A histidine set between a proline and a nearby serine and isoleucine marked one side of the binding site on the target, a blue (type 1) copper domain-containing protein from unclassified Gemmatimonadota. A phenylalanine and a loop of acidic residues and valines made up much of the rest. All structures and binding outcomes described here came from computation, and none was measured.

Target sequence: MPVTVIDSMHVIVAMRDFAFHPDSIAVPPGGTVTWVNCEDVGVEPHTTTSDTTGIWDSSDLSPGARFSHRFPAVGVFPYHCTPHRSIGMVGKVVVR

Starting minibinder, 68 residues: NLEDRVDSMNRAEQEQMADVLEAAAGGDESFAVPFKELRTLLDGYYAEASGRRKIRRLMKPLIRALLQ

The binder's third helix lay against target Glu44 and the loop from Pro83 to Ile87. Its fourth helix met target Phe18 and Ile87 and offered basic side chains to Asp17, Glu39 and Asp40. Each round made one change to the best design so far, termed the parent.

In round 1, binder Pro61 was changed to Leu. The proline, in helix 4, had rested against target Ile87. Predicted binding rose sharply, and the variant became the parent. Leu61 reached target Phe18 as well as Ile87, while binder Phe31 gained contact with Ile87 and binder Arg57 hydrogen-bonded to the backbone of target Asp17. Leucine probably covered this hydrophobic patch more fully, and removing a proline may also have steadied the helix.

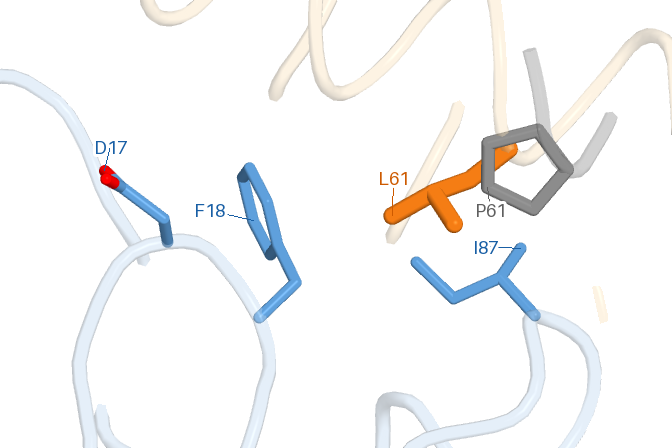
Pro61 to Leu, with the old side chain in gray, the new one in orange and target Asp17, Phe18 and Ile87 in blue. Dashes in these pictures mark polar contacts in a single prediction; some don't hold up in repeat predictions, and the text doesn't count them.

Round 2 changed binder Pro34 to Tyr in helix 3, where the proline also leaned on target Ile87. Modelled association was strongly disfavored relative to the parent. No reliable bound arrangement emerged, so the tyrosine's contacts were unknown. A large ring may not have fitted where the compact proline met the target loop.

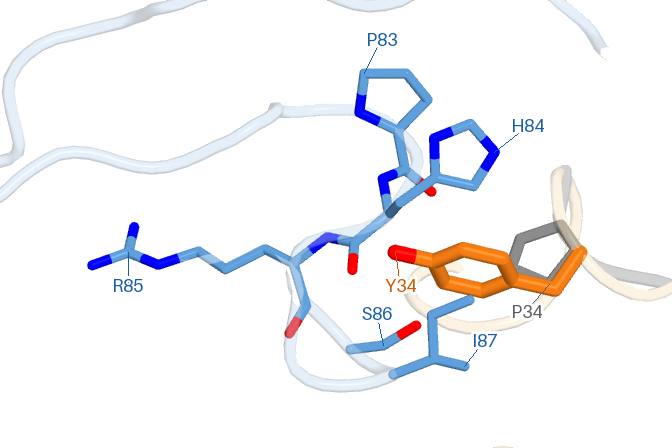
Pro34 to Tyr, overlaid on the parent's pose beside target Pro83 through Ile87.

Round 3 tested binder Phe31 to Ile, replacing a helix 3 ring that lay against target Ser86 and Ile87. The prediction was a much worse binder. The variant could not be placed with confidence, which suggested that hydrophobicity alone was insufficient and that a branched side chain could not stand in for the flat ring.

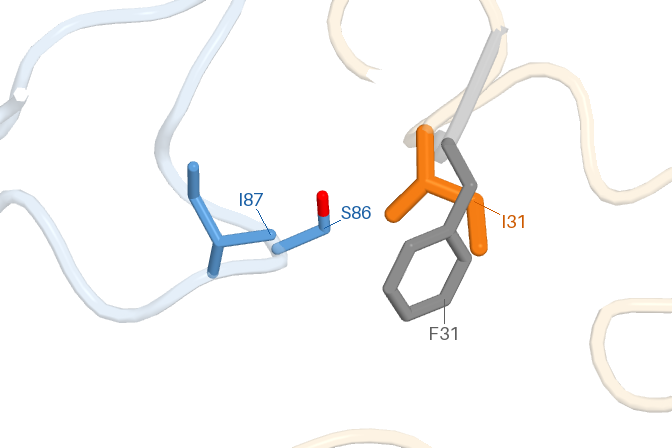
Phe31 to Ile, overlaid on the parent's pose beside target Ser86 and Ile87.

Binder Gly51 to Met followed in round 4, at a helix 4 position that only grazed target Val41. Computed binding fell steeply. The geometry of the complex was uncertain, leaving no contacts to explain the loss. The position may have needed glycine's small size or backbone freedom.

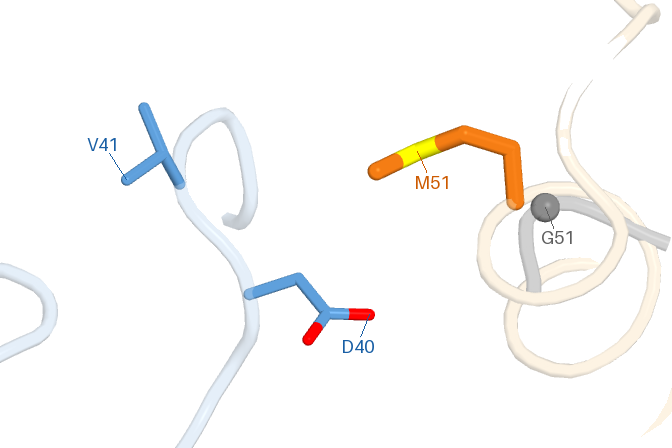
Gly51 to Met, with target Asp40 and Val41.

Round 5 changed binder Phe31 to Tyr, again at the contact with target Ser86 and Ile87. Predicted association was about on par with the parent, which was retained. Tyr31 lay against the same residues, so the aromatic ring apparently supplied what mattered and the hydroxyl added little.

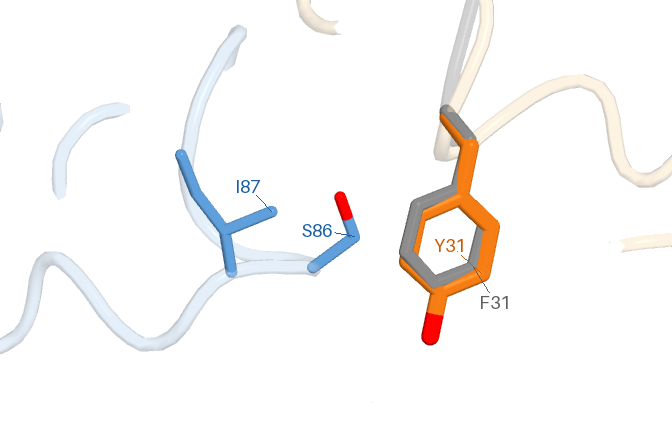
Phe31 to Tyr, with target Ser86 and Ile87.

In round 6 the change was binder Lys54 to Phe. This helix 4 lysine formed salt bridges with target Asp17, Glu39 and Asp40 and touched Val41 and Val43. The result was a far weaker predicted binder. Phe54 lay against target Asp40 and Val43 without the salt bridges. In helix 3, binder Val33 lost its contact with target Glu44, Lys36 its salt bridge to that residue, and Glu37 its hydrogen bond to the Glu44 backbone. The acidic cluster probably needed a positive partner, whose removal also unsettled the neighboring helix.

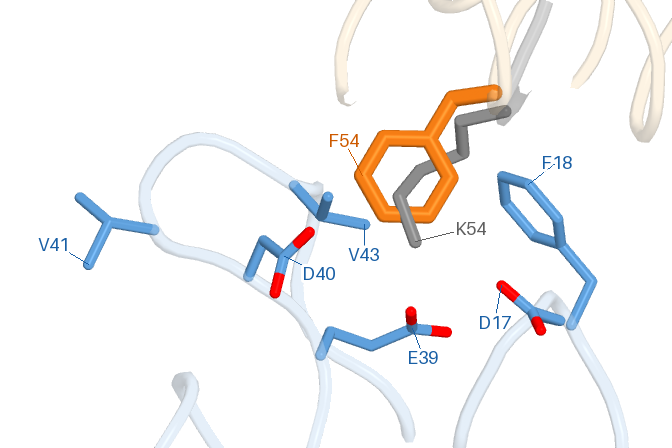
Lys54 to Phe, with target Asp17, Glu39, Asp40, Val41 and Val43.

Round 7 changed binder Glu37 to Thr. From helix 3, the glutamate had pressed against target Glu44 and His84, hydrogen-bonding to the histidine and to the Glu44 backbone. Modelled binding dropped markedly, and no dependable pose was found. Threonine, short and uncharged, probably could not link those two partners as a carboxylate did.

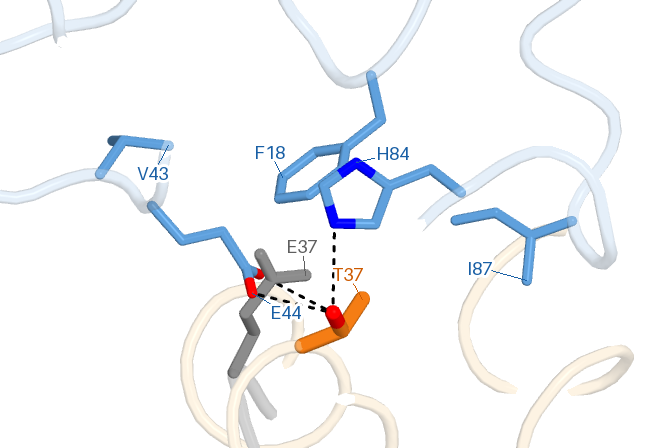
Glu37 to Thr, with target Phe18, Val43, Glu44, His84 and Ile87.

Round 8 tested binder Glu48 to Tyr in the loop before helix 4, where the glutamate made only marginal contact with target Val41. Association was predicted to be much less favorable than for the parent. Tyr48 touched target Phe18, Val43 and Glu44 and hydrogen-bonded to Glu44, but the binder sat in a different orientation. These contacts seemed to come at the expense of the original arrangement.

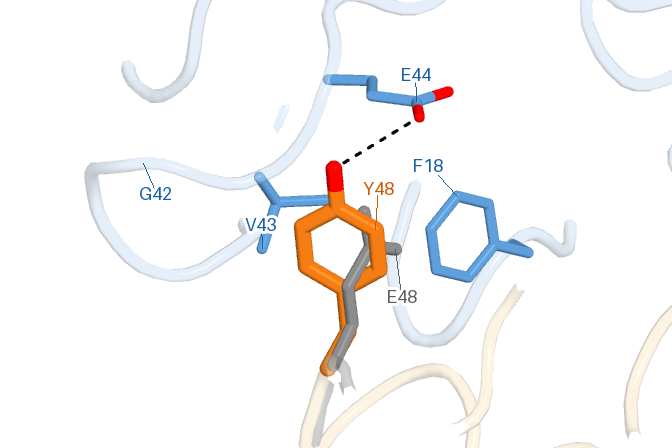
Glu48 to Tyr, with the parent overlaid on the variant's pose near target Phe18, Gly42, Val43 and Glu44.

Round 9 changed binder Glu48 to Leu, at the same peripheral position near target Val41. This gave a much poorer binder in the model. Its placement was unresolved, and the glutamate's slight contact did not explain the loss. As with tyrosine, a more hydrophobic residue may have been ill suited to this loop.

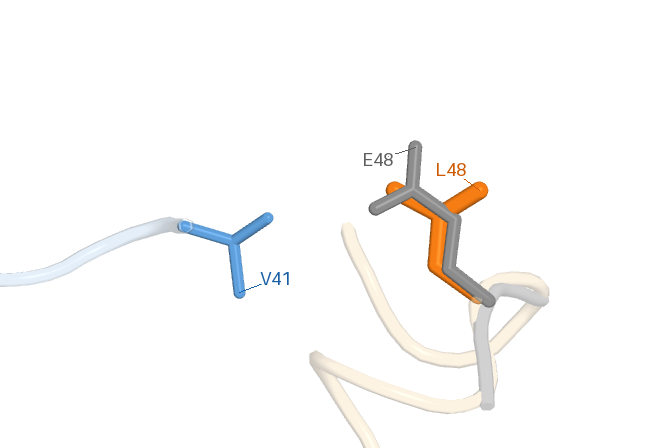
Glu48 to Leu, overlaid on the parent's pose beside target Val41.

In round 10, binder Glu37 to His replaced the side chain that linked target His84 with the Glu44 backbone. Predicted binding went far down. His37 contacted target Phe18, Val43 and Glu44 but made neither hydrogen bond, and binder Val33 and Lys36 lost their packing and salt bridge, respectively, with Glu44. The new packing apparently could not compensate for the missing polar interactions.

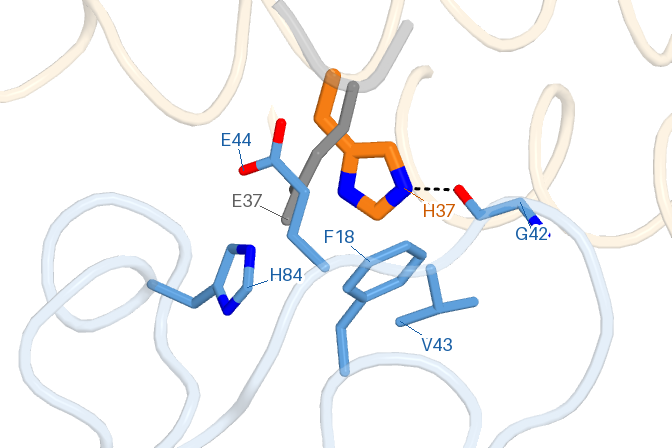
Glu37 to His, with target Phe18, Val43, Glu44 and His84.

Round 11 changed binder Phe31 to Ser, opposite target Ser86 and Ile87. Computed association was heavily disfavored relative to the parent, and no trustworthy complex was obtained. A small polar side chain presumably left that surface uncovered. Together with the isoleucine and tyrosine variants, this pointed to a need for an aromatic ring.

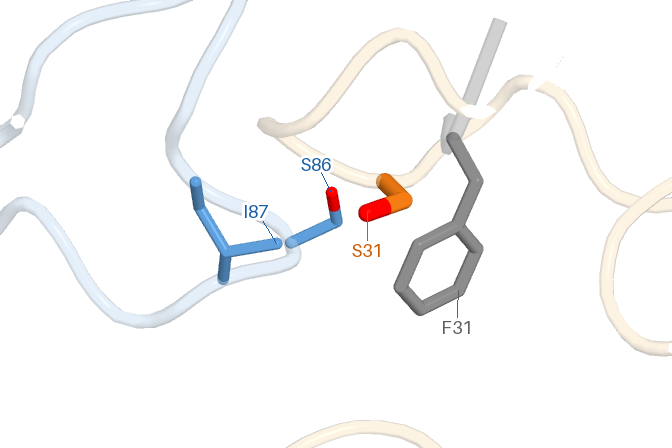
Phe31 to Ser, overlaid on the parent's pose beside target Ser86 and Ile87.

Round 12 tested binder Glu37 to Asp, shortening the side chain that hydrogen-bonded to target His84 and the Glu44 backbone. The prediction was a better binder, which became the parent and carried Leu61 forward. Asp37 kept both hydrogen bonds and nestled against target Phe18, Val43 and Glu44, while binder Thr40 gained contact with target Gly42. The shorter carboxylate probably let helix 3 settle closer, outweighing its proximity to the negative charge of Glu44.

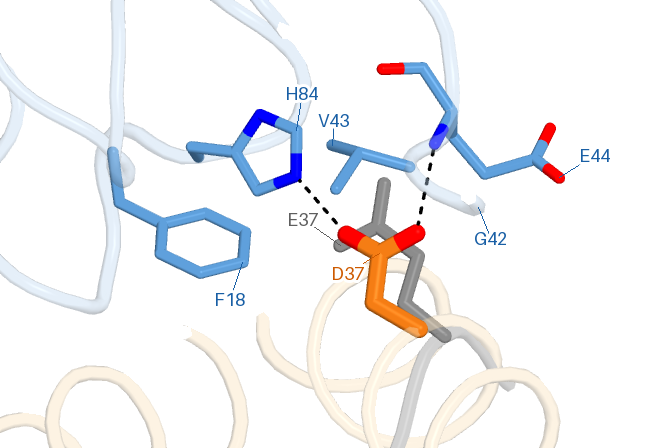
Glu37 to Asp, with target Phe18, Gly42, Val43, Glu44 and His84.

Round 13 changed binder Ser30 to Ile in helix 3, where the serine made a backbone hydrogen bond with target Ser86. Expected binding declined sharply, and the binder's position became uncertain. A backbone bond need not depend on the side chain, but a bulkier residue may have prevented the close approach it required.

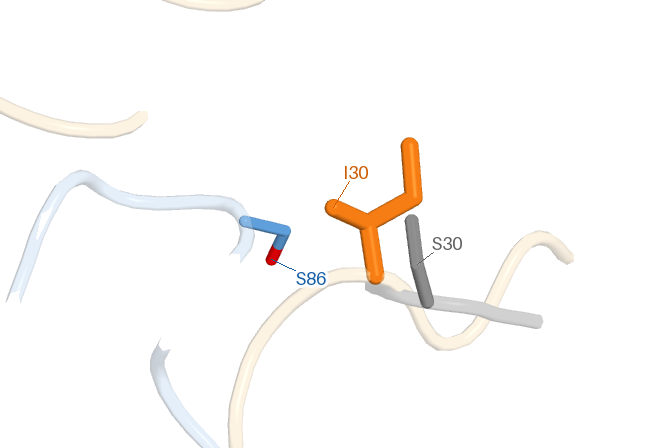
Ser30 to Ile, overlaid on the parent's pose beside target Ser86.

In round 14 the change was binder Lys36 to Asn. This helix 3 lysine lay along target Glu44 and formed a salt bridge with it. Modelled association was far less favorable than for the parent. Asn36 still touched Glu44 and hydrogen-bonded to it, but binder Asp37 lost its bond to the Glu44 backbone and its contact with target Val43. The lysine's charge may have both held Glu44 and made an adjacent aspartate tolerable.

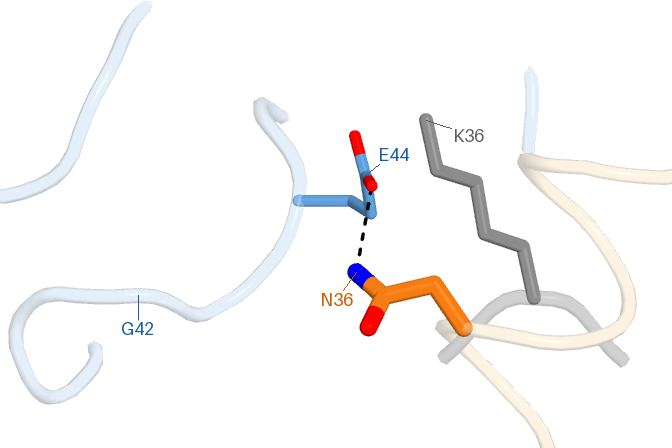
Lys36 to Asn, with target Gly42 and Glu44.

Round 15 tested binder Ser30 to His, at the backbone contact with target Ser86. A much weaker binder was predicted, with no well-defined docking. Since polar histidine fared like hydrophobic isoleucine, size was the likelier obstacle.

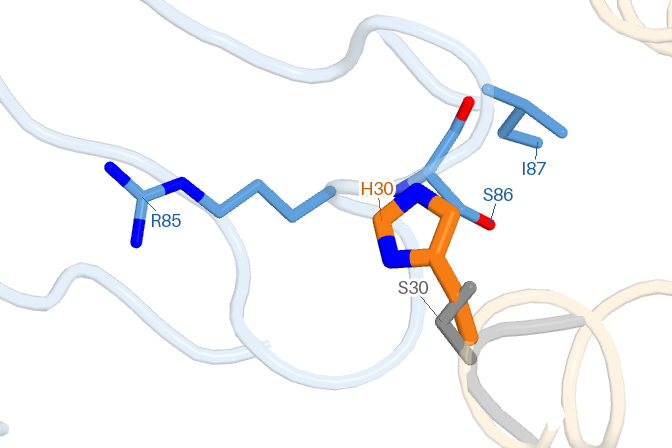
Ser30 to His, overlaid on the parent's pose beside target Arg85, Ser86 and Ile87.

Round 16 changed binder Pro34 to Glu, where the proline ring met target Ile87. Computed binding decreased greatly, and the new contacts could not be assigned reliably. Like tyrosine, glutamate was longer and more polar than proline, and probably matched this close nonpolar contact poorly.

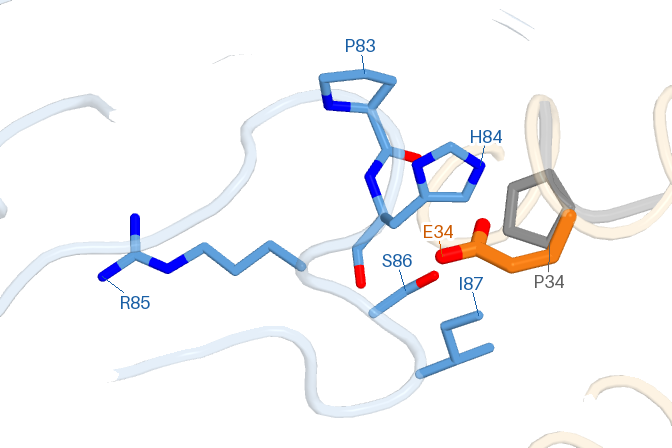
Pro34 to Glu, overlaid on the parent's pose beside target Pro83 through Ile87.

The best design overall combined Pro61 to Leu with Glu37 to Asp. It was predicted to bind far better than the starting design, through a confidently modelled interface.

Final sequence: NLEDRVDSMNRAEQEQMADVLEAAAGGDESFAVPFKDLRTLLDGYYAEASGRRKIRRLMKLLIRALLQ

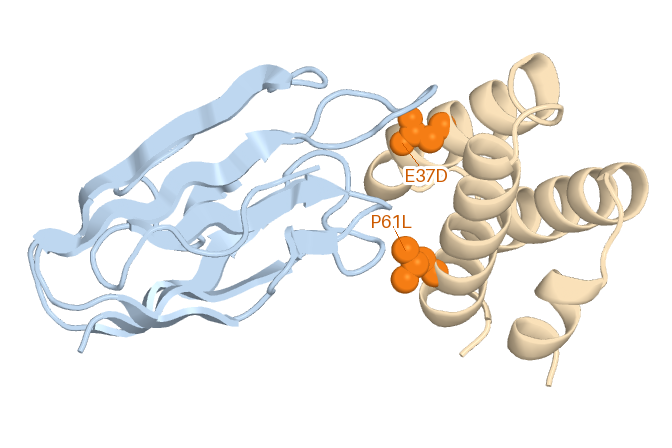
The final complex, with the target in pale blue, the binder in pale orange and binder Leu61 and Asp37 as orange spheres.

The predictions favored a binder that covered target Phe18 and Ile87 with nonpolar side chains, here Leu58, Leu61 and Leu62. Against the target loop bearing Ser86 and Ile87, they preferred a small serine at binder position 30, an aromatic ring at 31 and the compact proline at 34. Position 37 did best with a carboxylate, preferably aspartate, linking target His84 to the Glu44 backbone. Positive charges were favored at binder position 36, facing target Glu44, and at 54, facing target Asp17, Glu39 and Asp40. The predictions argued against neutralizing positions 36, 37 or 54, adding bulk at 30, 34 or 51, and making the loop more hydrophobic at 48.